# Tuning a nanobody against a DUF1795 domain-containing protein

An arginine, with its long stalk and positively charged tip, sits on a helix of our target, the DUF1795 domain-containing protein from Peptidiphaga gingivicola. Around it lies a site of charged helical residues bordered by hydrophobic ones, and a 120-residue nanobody is modelled against this surface. All structures and outcomes here come from computer predictions of the complex, not from measurements.

Target sequence: MRKAVGPPGAFKIEPNLILEEISHPGVSLEDWTRQALSKLKRDFPSLRLIDVAQTHLGGVTAHVIWATRTFEFSTTQIEYLLLTEESGVILVFTCSSADFSRLSETFAKCAQSLEAIP

Starting nanobody: EVQLVESGGGLVQAGGSLRLSCAASGFTFSIYLATWYRQAPGKEREWVAAIDSDGITDYADSVKGRFTISRDNSKNTVYLQMNSLKPEDTAVYYCNVLLRFDDGKFGEYWGQGTQVTVSS

The two are predicted to dock like this:
Amino acid sequence: MRKAVGPPGAFKIEPNLILEEISHPGVSLEDWTRQALSKLKRDFPSLRLIDVAQTHLGGVTAHVIWATRTFEFSTTQIEYLLLTEESGVILVFTCSSADFSRLSETFAKCAQSLEAIP
Amino acid sequence: EVQLVESGGGLVQAGGSLRLSCAASGFTFSIYLATWYRQAPGKEREWVAAIDSDGITDYADSVKGRFTISRDNSKNTVYLQMNSLKPEDTAVYYCNVLLRFDDGKFGEYWGQGTQVTVSS
Repeated sequence: MRKAVGPPGAFKIEPNLILEEISHPGVSLEDWTRQALSKLKRDFPSLRLIDVAQTHLGGVTAHVIWATRTFEFSTTQIEYLLLTEESGVILVFTCSSADFSRLSETFAKCAQSLEAIP
Repeated sequence: EVQLVESGGGLVQAGGSLRLSCAASGFTFSIYLATWYRQAPGKEREWVAAIDSDGITDYADSVKGRFTISRDNSKNTVYLQMNSLKPEDTAVYYCNVLLRFDDGKFGEYWGQGTQVTVSS
């Protein structure tokens, strides 16, 4: 697991990025995305799902989960899921929802700059 | 336009049973993921149970063994069978569905909520 943290924004929330590589989950990207959505809804009952979409990162098909959740204030999460032959790759960007319009393009550019993970 | 109709709530004595239904109506979609939540007065919303498009289910520990989620794809309906009800199950129950439309897009929808009251 790798983590990067930006300077605090609205509500003193630090924008952050988490990259995790796990053993291949043994299911299709579609099924893995469904499992991830179910887990998010379980872990965060306040979760509001904005979109589920398909994109490509470095020529690899990825699924994107865009959601908000509220504890004391609203945060926005963009989660990328993709599969290699041996691994599942999870890339998550999080920030205060108040900062999202300012940071959204940076998150997208950062995701597109990642090399394919074998 | 998609609409969710929740039904089956009501007043029941402890130890009793209720079956909640959540029927999705509209054009050309499938239920990708369905989730039941509940919220008691003064408490945060709590995840209760989920069922996916393959029929795989999951439950909160507080209801495991007593509640059963199921689906009938021909009716676009999700059910929550609630057995051995306890006063602490008293809450407004909400159906949440993630639908997949024929064009591949998704939409998330919430029901209006149905009251379940379990008396001791």

Numbering runs sequentially along each chain, without an antibody scheme. The arginine is the target's R34, joined on the helical part of the site by E30, L37, S38, K41 and R42. The target's P45 and L47 lie in loops, and L49, V52 and H63 in strands. The nanobody meets them with its three binding loops, CDR1 to CDR3, and some framework residues.

Each trial makes one substitution in the nanobody and is compared with the current lead, initially the starting design.

## Trial 1: Y59S

Problem: What happens when Y59S puts a small serine in place of a CDR2 tyrosine?

Solution: The substitution is predicted to be strongly deleterious, and no reliable binding arrangement emerges. Y59 only grazes the target's R42, so its contacts do not explain the result. The ring may support the nanobody's own structure.

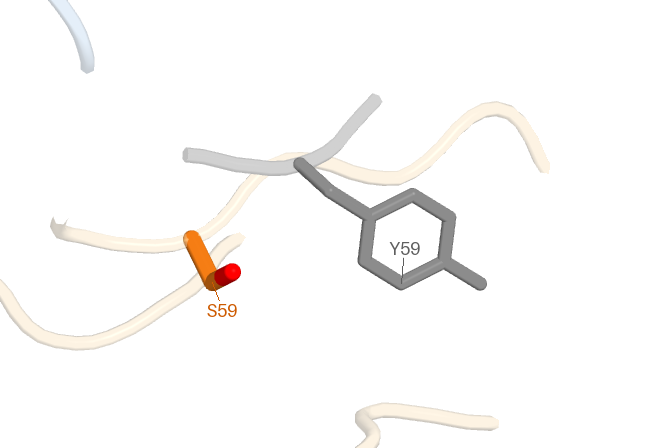
Y59S, with no target residue near enough to draw; close-ups show the old side chain in gray, the new in orange and target residues in blue. In every panel, a dashed line is a polar contact in that particular model; the description keeps to bonds found in a majority of the models.

## Trial 2: D52S

Problem: How does D52S, which removes a negative charge from CDR2, affect the complex?

Solution: Predicted affinity is much lower, and the variant cannot be placed with confidence. D52 rests against the target's R34 and forms a salt bridge with it, a pairing of opposite charges. Serine is shorter and neutral, so losing that pairing is a likely cause.

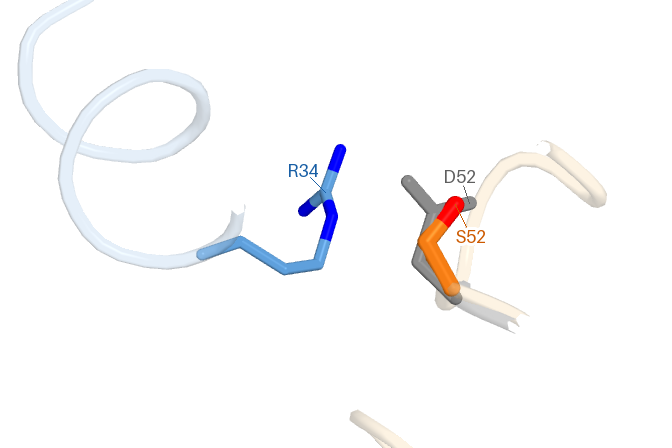
D52S overlaid on the earlier design's pose, beside target R34.

## Trial 3: E108D

Problem: E108D shortens an acidic CDR3 side chain by one carbon. What follows?

Solution: The modelled interface improves, and E108D is carried forward in the current lead. Both acids form a salt bridge with the target's K41 and lie against its L49, but aspartate gives up a hydrogen bond to the L49 backbone. The contacts alone do not account for the gain. Perhaps the shorter, less flexible side chain holds its charge in a better position.

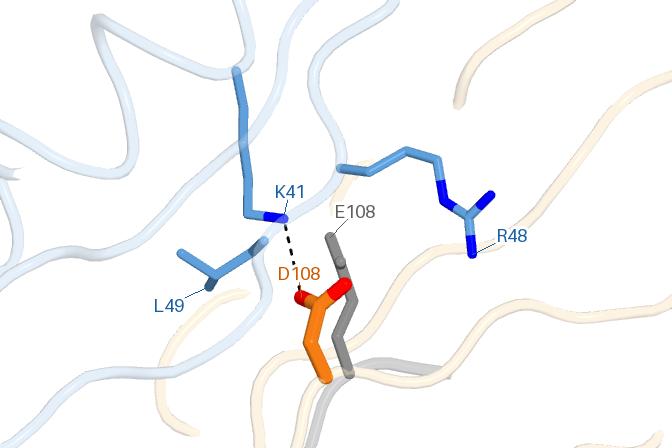
E108D with target K41, R48 and L49.

## Trial 4: Y32G

Problem: What does Y32G do by removing a CDR1 side chain altogether?

Solution: It is expected to hurt. In the current lead, Y32 lies against the target's E30 and R34 and hydrogen-bonds to their backbone, whereas glycine merely brushes R34. The nanobody's D52 and D54 also lose their salt bridges to R34, suggesting that bulk at position 32 helps hold the arginine where these acids can reach it.

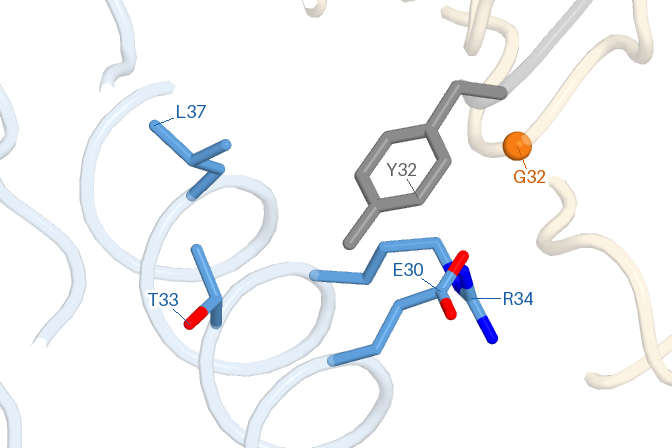
Y32G with target E30, T33, R34 and L37.

## Trial 5: N96Q

Problem: N96Q lengthens an amide side chain in CDR3. How does the design respond?

Solution: The modelled interface deteriorates sharply, leaving no trustworthy pose. N96 hydrogen-bonds to the target's K41. Glutamine offers the same chemistry one carbon farther out, so the likely trouble is reach or crowding.

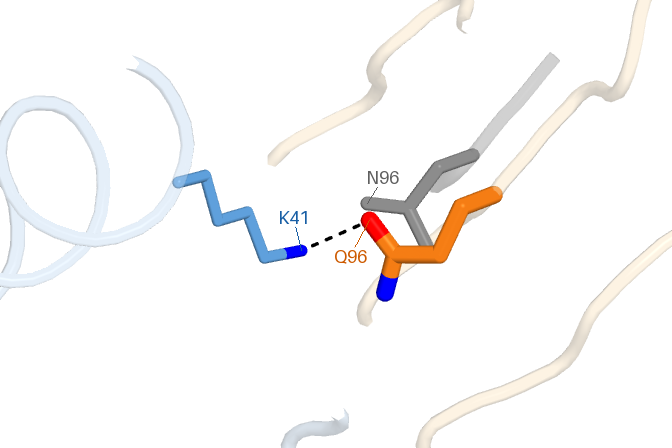
N96Q beside target K41.

## Trial 6: Y32M

Problem: How does Y32M fare, exchanging the CDR1 ring for a flexible, nonpolar chain?

Solution: Predicted affinity is higher, and Y32M joins E108D in the current lead. Methionine keeps tyrosine's packing against the target's E30 and R34 without its backbone hydrogen bonds. Elsewhere, the nanobody's L33 loses contact with target L37, and its L98 with target L49.

These losses leave the gain without an obvious explanation. Taken with Y32G, however, the result suggests that position 32 needs to cover the helix surface more than it needs to hydrogen-bond to it.

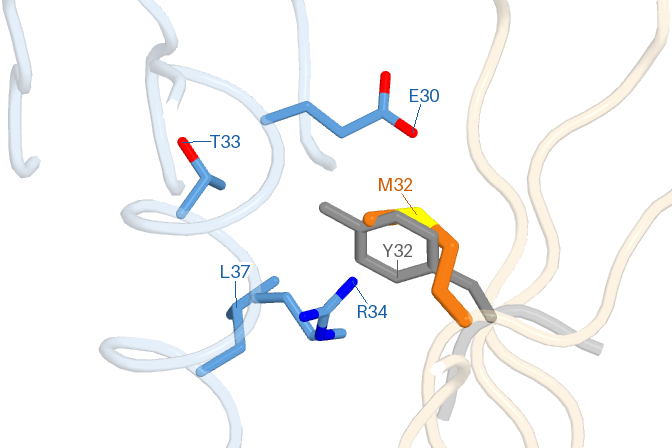
Y32M with target E30, T33, R34 and L37.

## Trial 7: D58E

Problem: What is the effect of D58E, which lengthens an acid in CDR2?

Solution: The change is predicted to be neutral, so D58 stays. Either acid forms a salt bridge with the target's R42, whose long, flexible side chain can probably adjust to both.

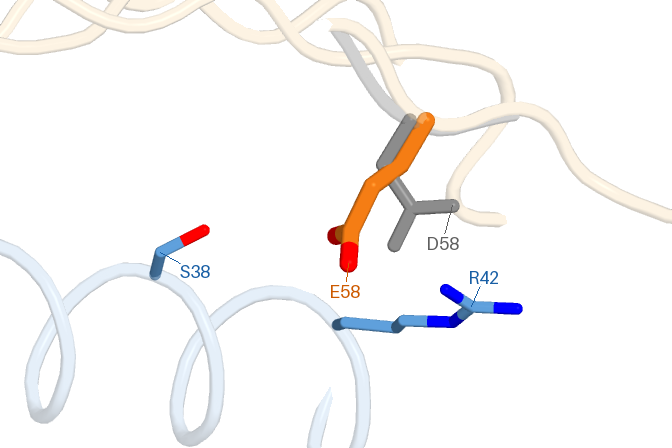
D58E with target S38 and R42.

## Trial 8: F106T

Problem: F106T trades an aromatic CDR3 residue for a small polar one. What is the result?

Solution: Predicted affinity is lower. F106 nestles against the target's strand residues V52 and H63, and threonine replaces that packing with a hydrogen bond to the V52 backbone. The nanobody's L33 regains contact with target L37, but its M32 comes away from E30 and R34. The new bond apparently does not repay the lost nonpolar contact.

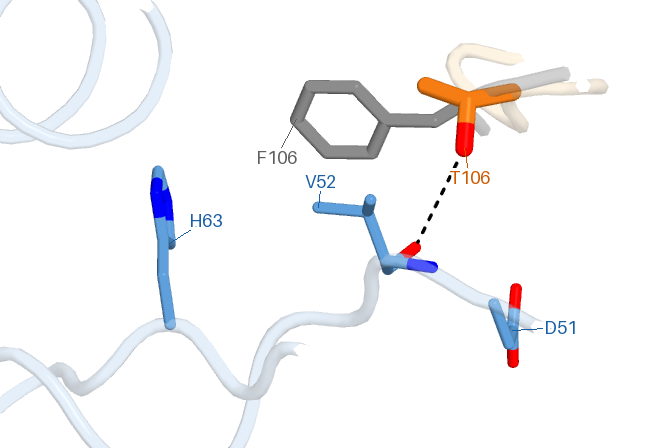
F106T with target D51, V52 and H63.

## Trial 9: R100K

Problem: What happens when R100K swaps one positive side chain for another in CDR3?

Solution: Predicted affinity is essentially unchanged, and R100 is retained. Lysine, like arginine, lies against the target's E30 and forms a salt bridge with it. A positive charge on a long stalk seems sufficient here.

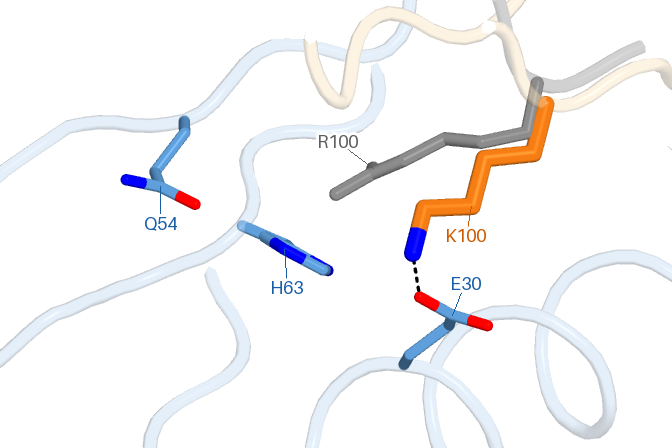
R100K with target E30, Q54 and H63.

## Trial 10: D108S

Problem: D108S puts a hydroxyl in place of the CDR3 carboxylate. How does it fare?

Solution: It is expected to hurt badly, and the modelled complex becomes uncertain. D108 pairs with the target's K41 while touching L49. Serine can hydrogen-bond but cannot balance the lysine's charge, which probably explains the drop.

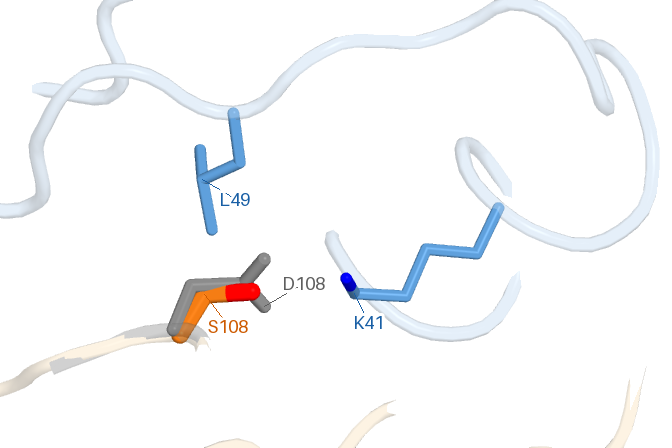
D108S overlaid on the earlier design's pose, with target K41 and L49.

## Trial 11: D108T

Problem: What about D108T, which offers a methyl group as well as a hydroxyl?

Solution: This too is predicted to be strongly deleterious, with no dependable pose. A methyl group could in principle touch the target's L49, but it cannot replace the salt bridge to K41. Across glutamate, aspartate, serine and threonine, negative charge looks like the main requirement.

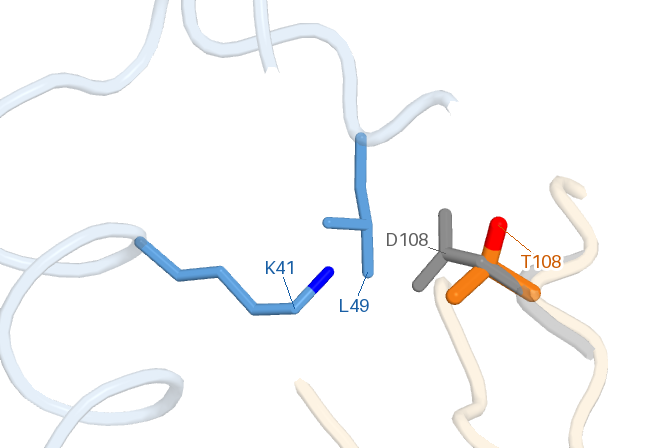
D108T overlaid on the earlier design's pose, with target K41 and L49.

## Trial 12: L33Y

Problem: How does the design respond to L33Y, a larger side chain in CDR1?

Solution: The modelled interface deteriorates severely, and the nanobody's placement is unreliable. L33 fits against the target's S38 and K41 on the helix face. Tyrosine's rigid ring may be too large for this space, or its hydroxyl may be unwelcome.

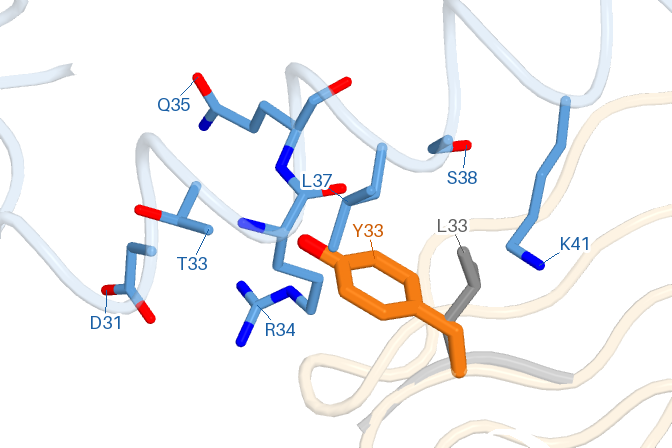
L33Y overlaid on the earlier design's pose, with nearby target residues including R34, L37, S38 and K41.

## Trial 13: L33F

Problem: L33F offers the ring without the hydroxyl. What does that do?

Solution: Predicted affinity is again far lower, with no convincing pose. The hydroxyl therefore cannot be the whole explanation for L33Y. Both rings probably fit poorly where leucine's compact branches meet the target's S38 and K41.

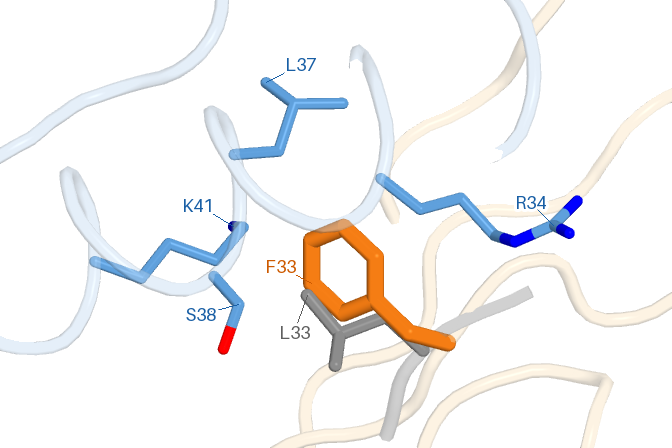
L33F with target R34, L37, S38 and K41.

## Trial 14: F106M

Problem: What comes of F106M, which replaces the CDR3 ring with a flexible chain?

Solution: The modelled interface holds about steady, and F106 stays. Methionine keeps the contact with the target's V52, though not with H63. Compared with threonine, this suggests that a sizeable nonpolar side chain against V52 matters more than aromatic character.

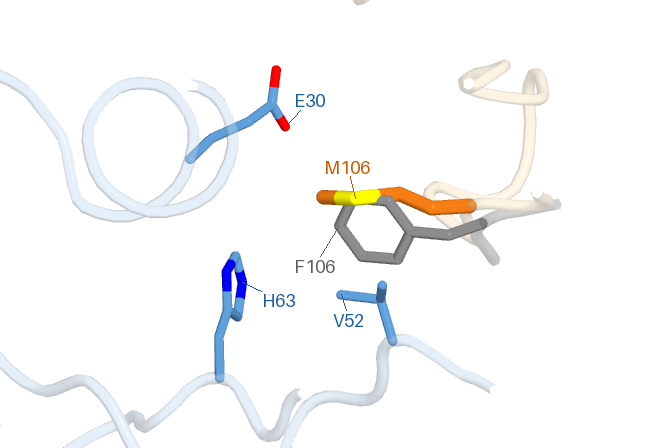
F106M with target E30, V52 and H63.

## Trial 15: N96Q

Problem: How does N96Q fare now that the current lead also carries Y32M?

Solution: It is once more expected to hurt greatly, and no credible pose is found. The hydrogen bond from N96 to the target's K41 seems to need asparagine's shorter reach, whichever of the two residues occupies position 32.

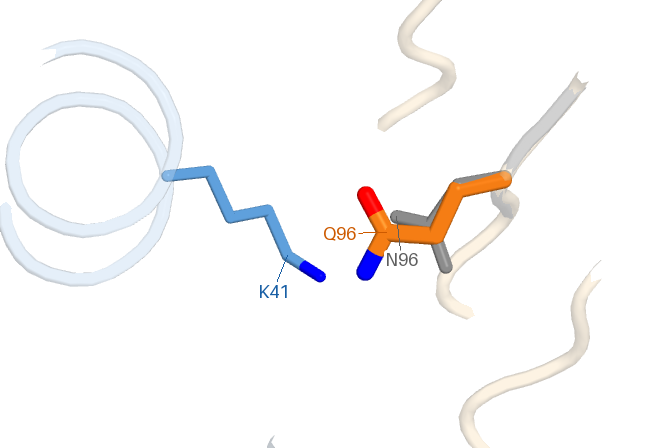
N96Q overlaid on the earlier design's pose, beside target K41.

## Trial 16: D54N

Problem: D54N removes a CDR2 charge while keeping the side chain's shape. What follows?

Solution: The substitution is predicted to be neutral and is not carried forward. D54 forms a salt bridge with the target's R34, while asparagine makes only glancing contact. This bridge appears dispensable, perhaps because the nanobody's D52 is there to pair with the same arginine.

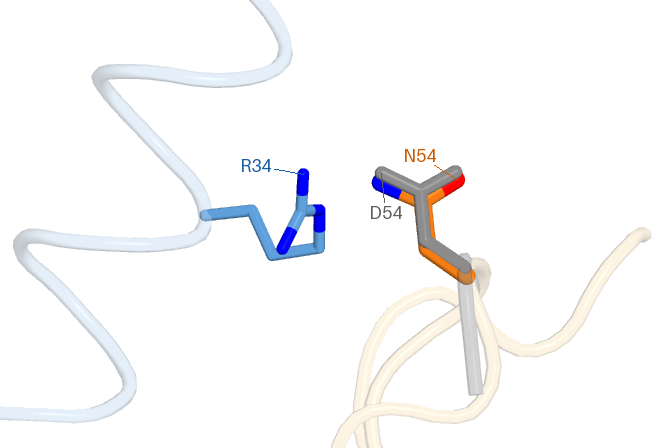
D54N beside target R34.

## Trial 17: D52W

Problem: What happens when D52W brings a bulky aromatic group into CDR2?

Solution: Predicted affinity is much lower, and the binding arrangement is left in doubt. Tryptophan can stack against arginine, but it cannot reproduce D52's salt bridge with the target's R34. Since small serine and large tryptophan both fare poorly, the missing charge is the simplest shared explanation.

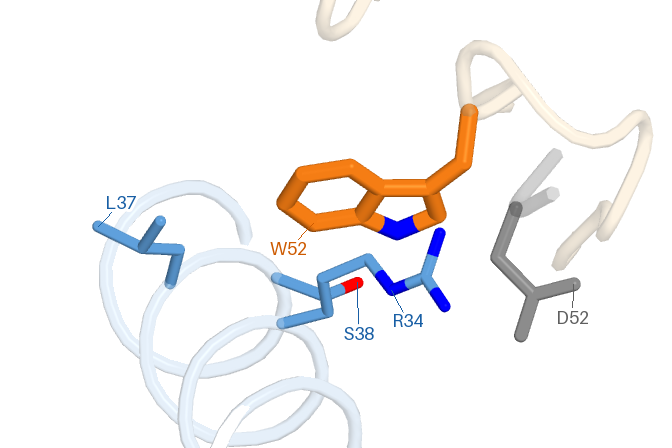
D52W with target R34, L37 and S38.

## Trial 18: S53W

Problem: What does tryptophan do one position along, in S53W?

Solution: The modelled interface deteriorates markedly. S53 hydrogen-bonds to the target's R34, while tryptophan rests against the arginine without that bond. The lost bond, the added bulk or both may be responsible.

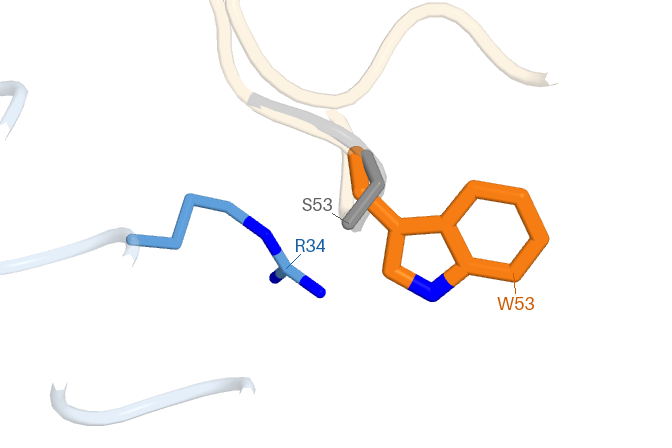
S53W beside target R34.

## Trial 19: L33N

Problem: L33N keeps roughly leucine's size in CDR1 but makes it polar. How does it fare?

Solution: It is predicted to be strongly deleterious, and the nanobody cannot be positioned reliably. Asparagine probably makes a poor substitute for leucine's nonpolar contact with the target's S38 and K41. Together with the aromatic variants, this points to a need for both compact shape and hydrophobicity.

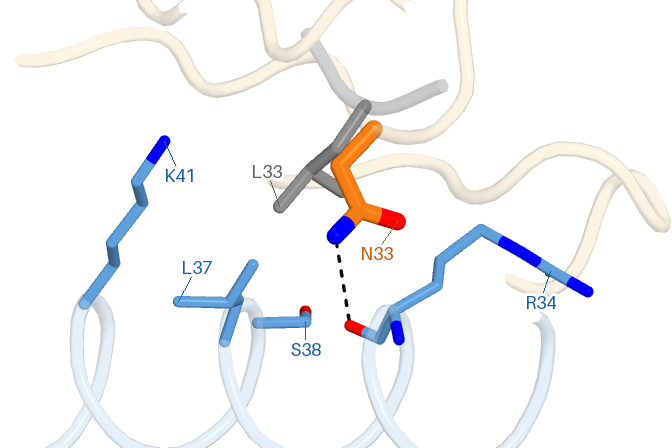
L33N with target R34, L37, S38 and K41.

## The resulting design: Y32M/E108D

The best design overall is Y32M/E108D. Its predicted affinity is much higher than the starting nanobody's, and its interface is modelled with confidence.

Final nanobody: EVQLVESGGGLVQAGGSLRLSCAASGFTFSIMLATWYRQAPGKEREWVAAIDSDGITDYADSVKGRFTISRDNSKNTVYLQMNSLKPEDTAVYYCNVLLRFDDGKFGDYWGQGTQVTVSS

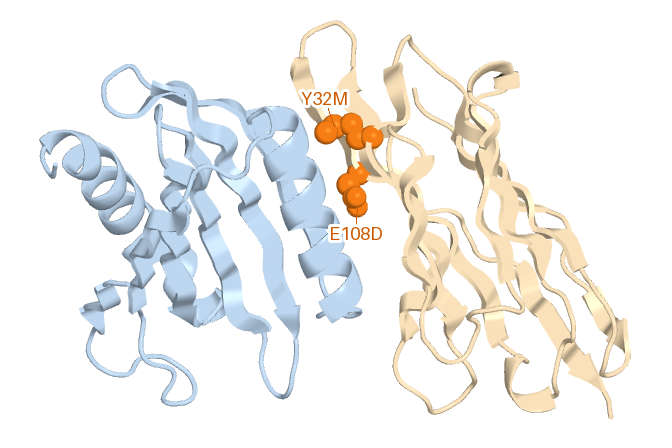
The whole final complex, with the target pale blue, the nanobody pale orange and the Y32M/E108D side chains as orange spheres.

## What this target wants from a binder

The predictions favor closely fitted polar partners for the target's R34 and K41. For R34, that means aspartate at nanobody position 52 and a small hydrogen-bonding serine at 53, while the charge at 54 is optional. For K41, it means asparagine at 96 and an acid at 108, preferably aspartate. The salt bridges to target R42 and E30 are more accommodating, accepting either acid at 58 and either arginine or lysine at 100.

For packing, the models favor methionine at 32 over the target's E30 and R34, leucine at 33 against S38 and K41, and phenylalanine or methionine at 106 against V52. Tyrosine at 59 is worth keeping despite its slight contact. The nanobody's Y37, W47 and L98 also touch the target, but their importance is untested.

The predictions argue against removing the charge at 52 or 108, lengthening the amide at 96, or shrinking 32, 59 or 106 to a small residue. They also disfavor a bulky ring at 33 or 53, and a polar side chain in place of the leucine at 33.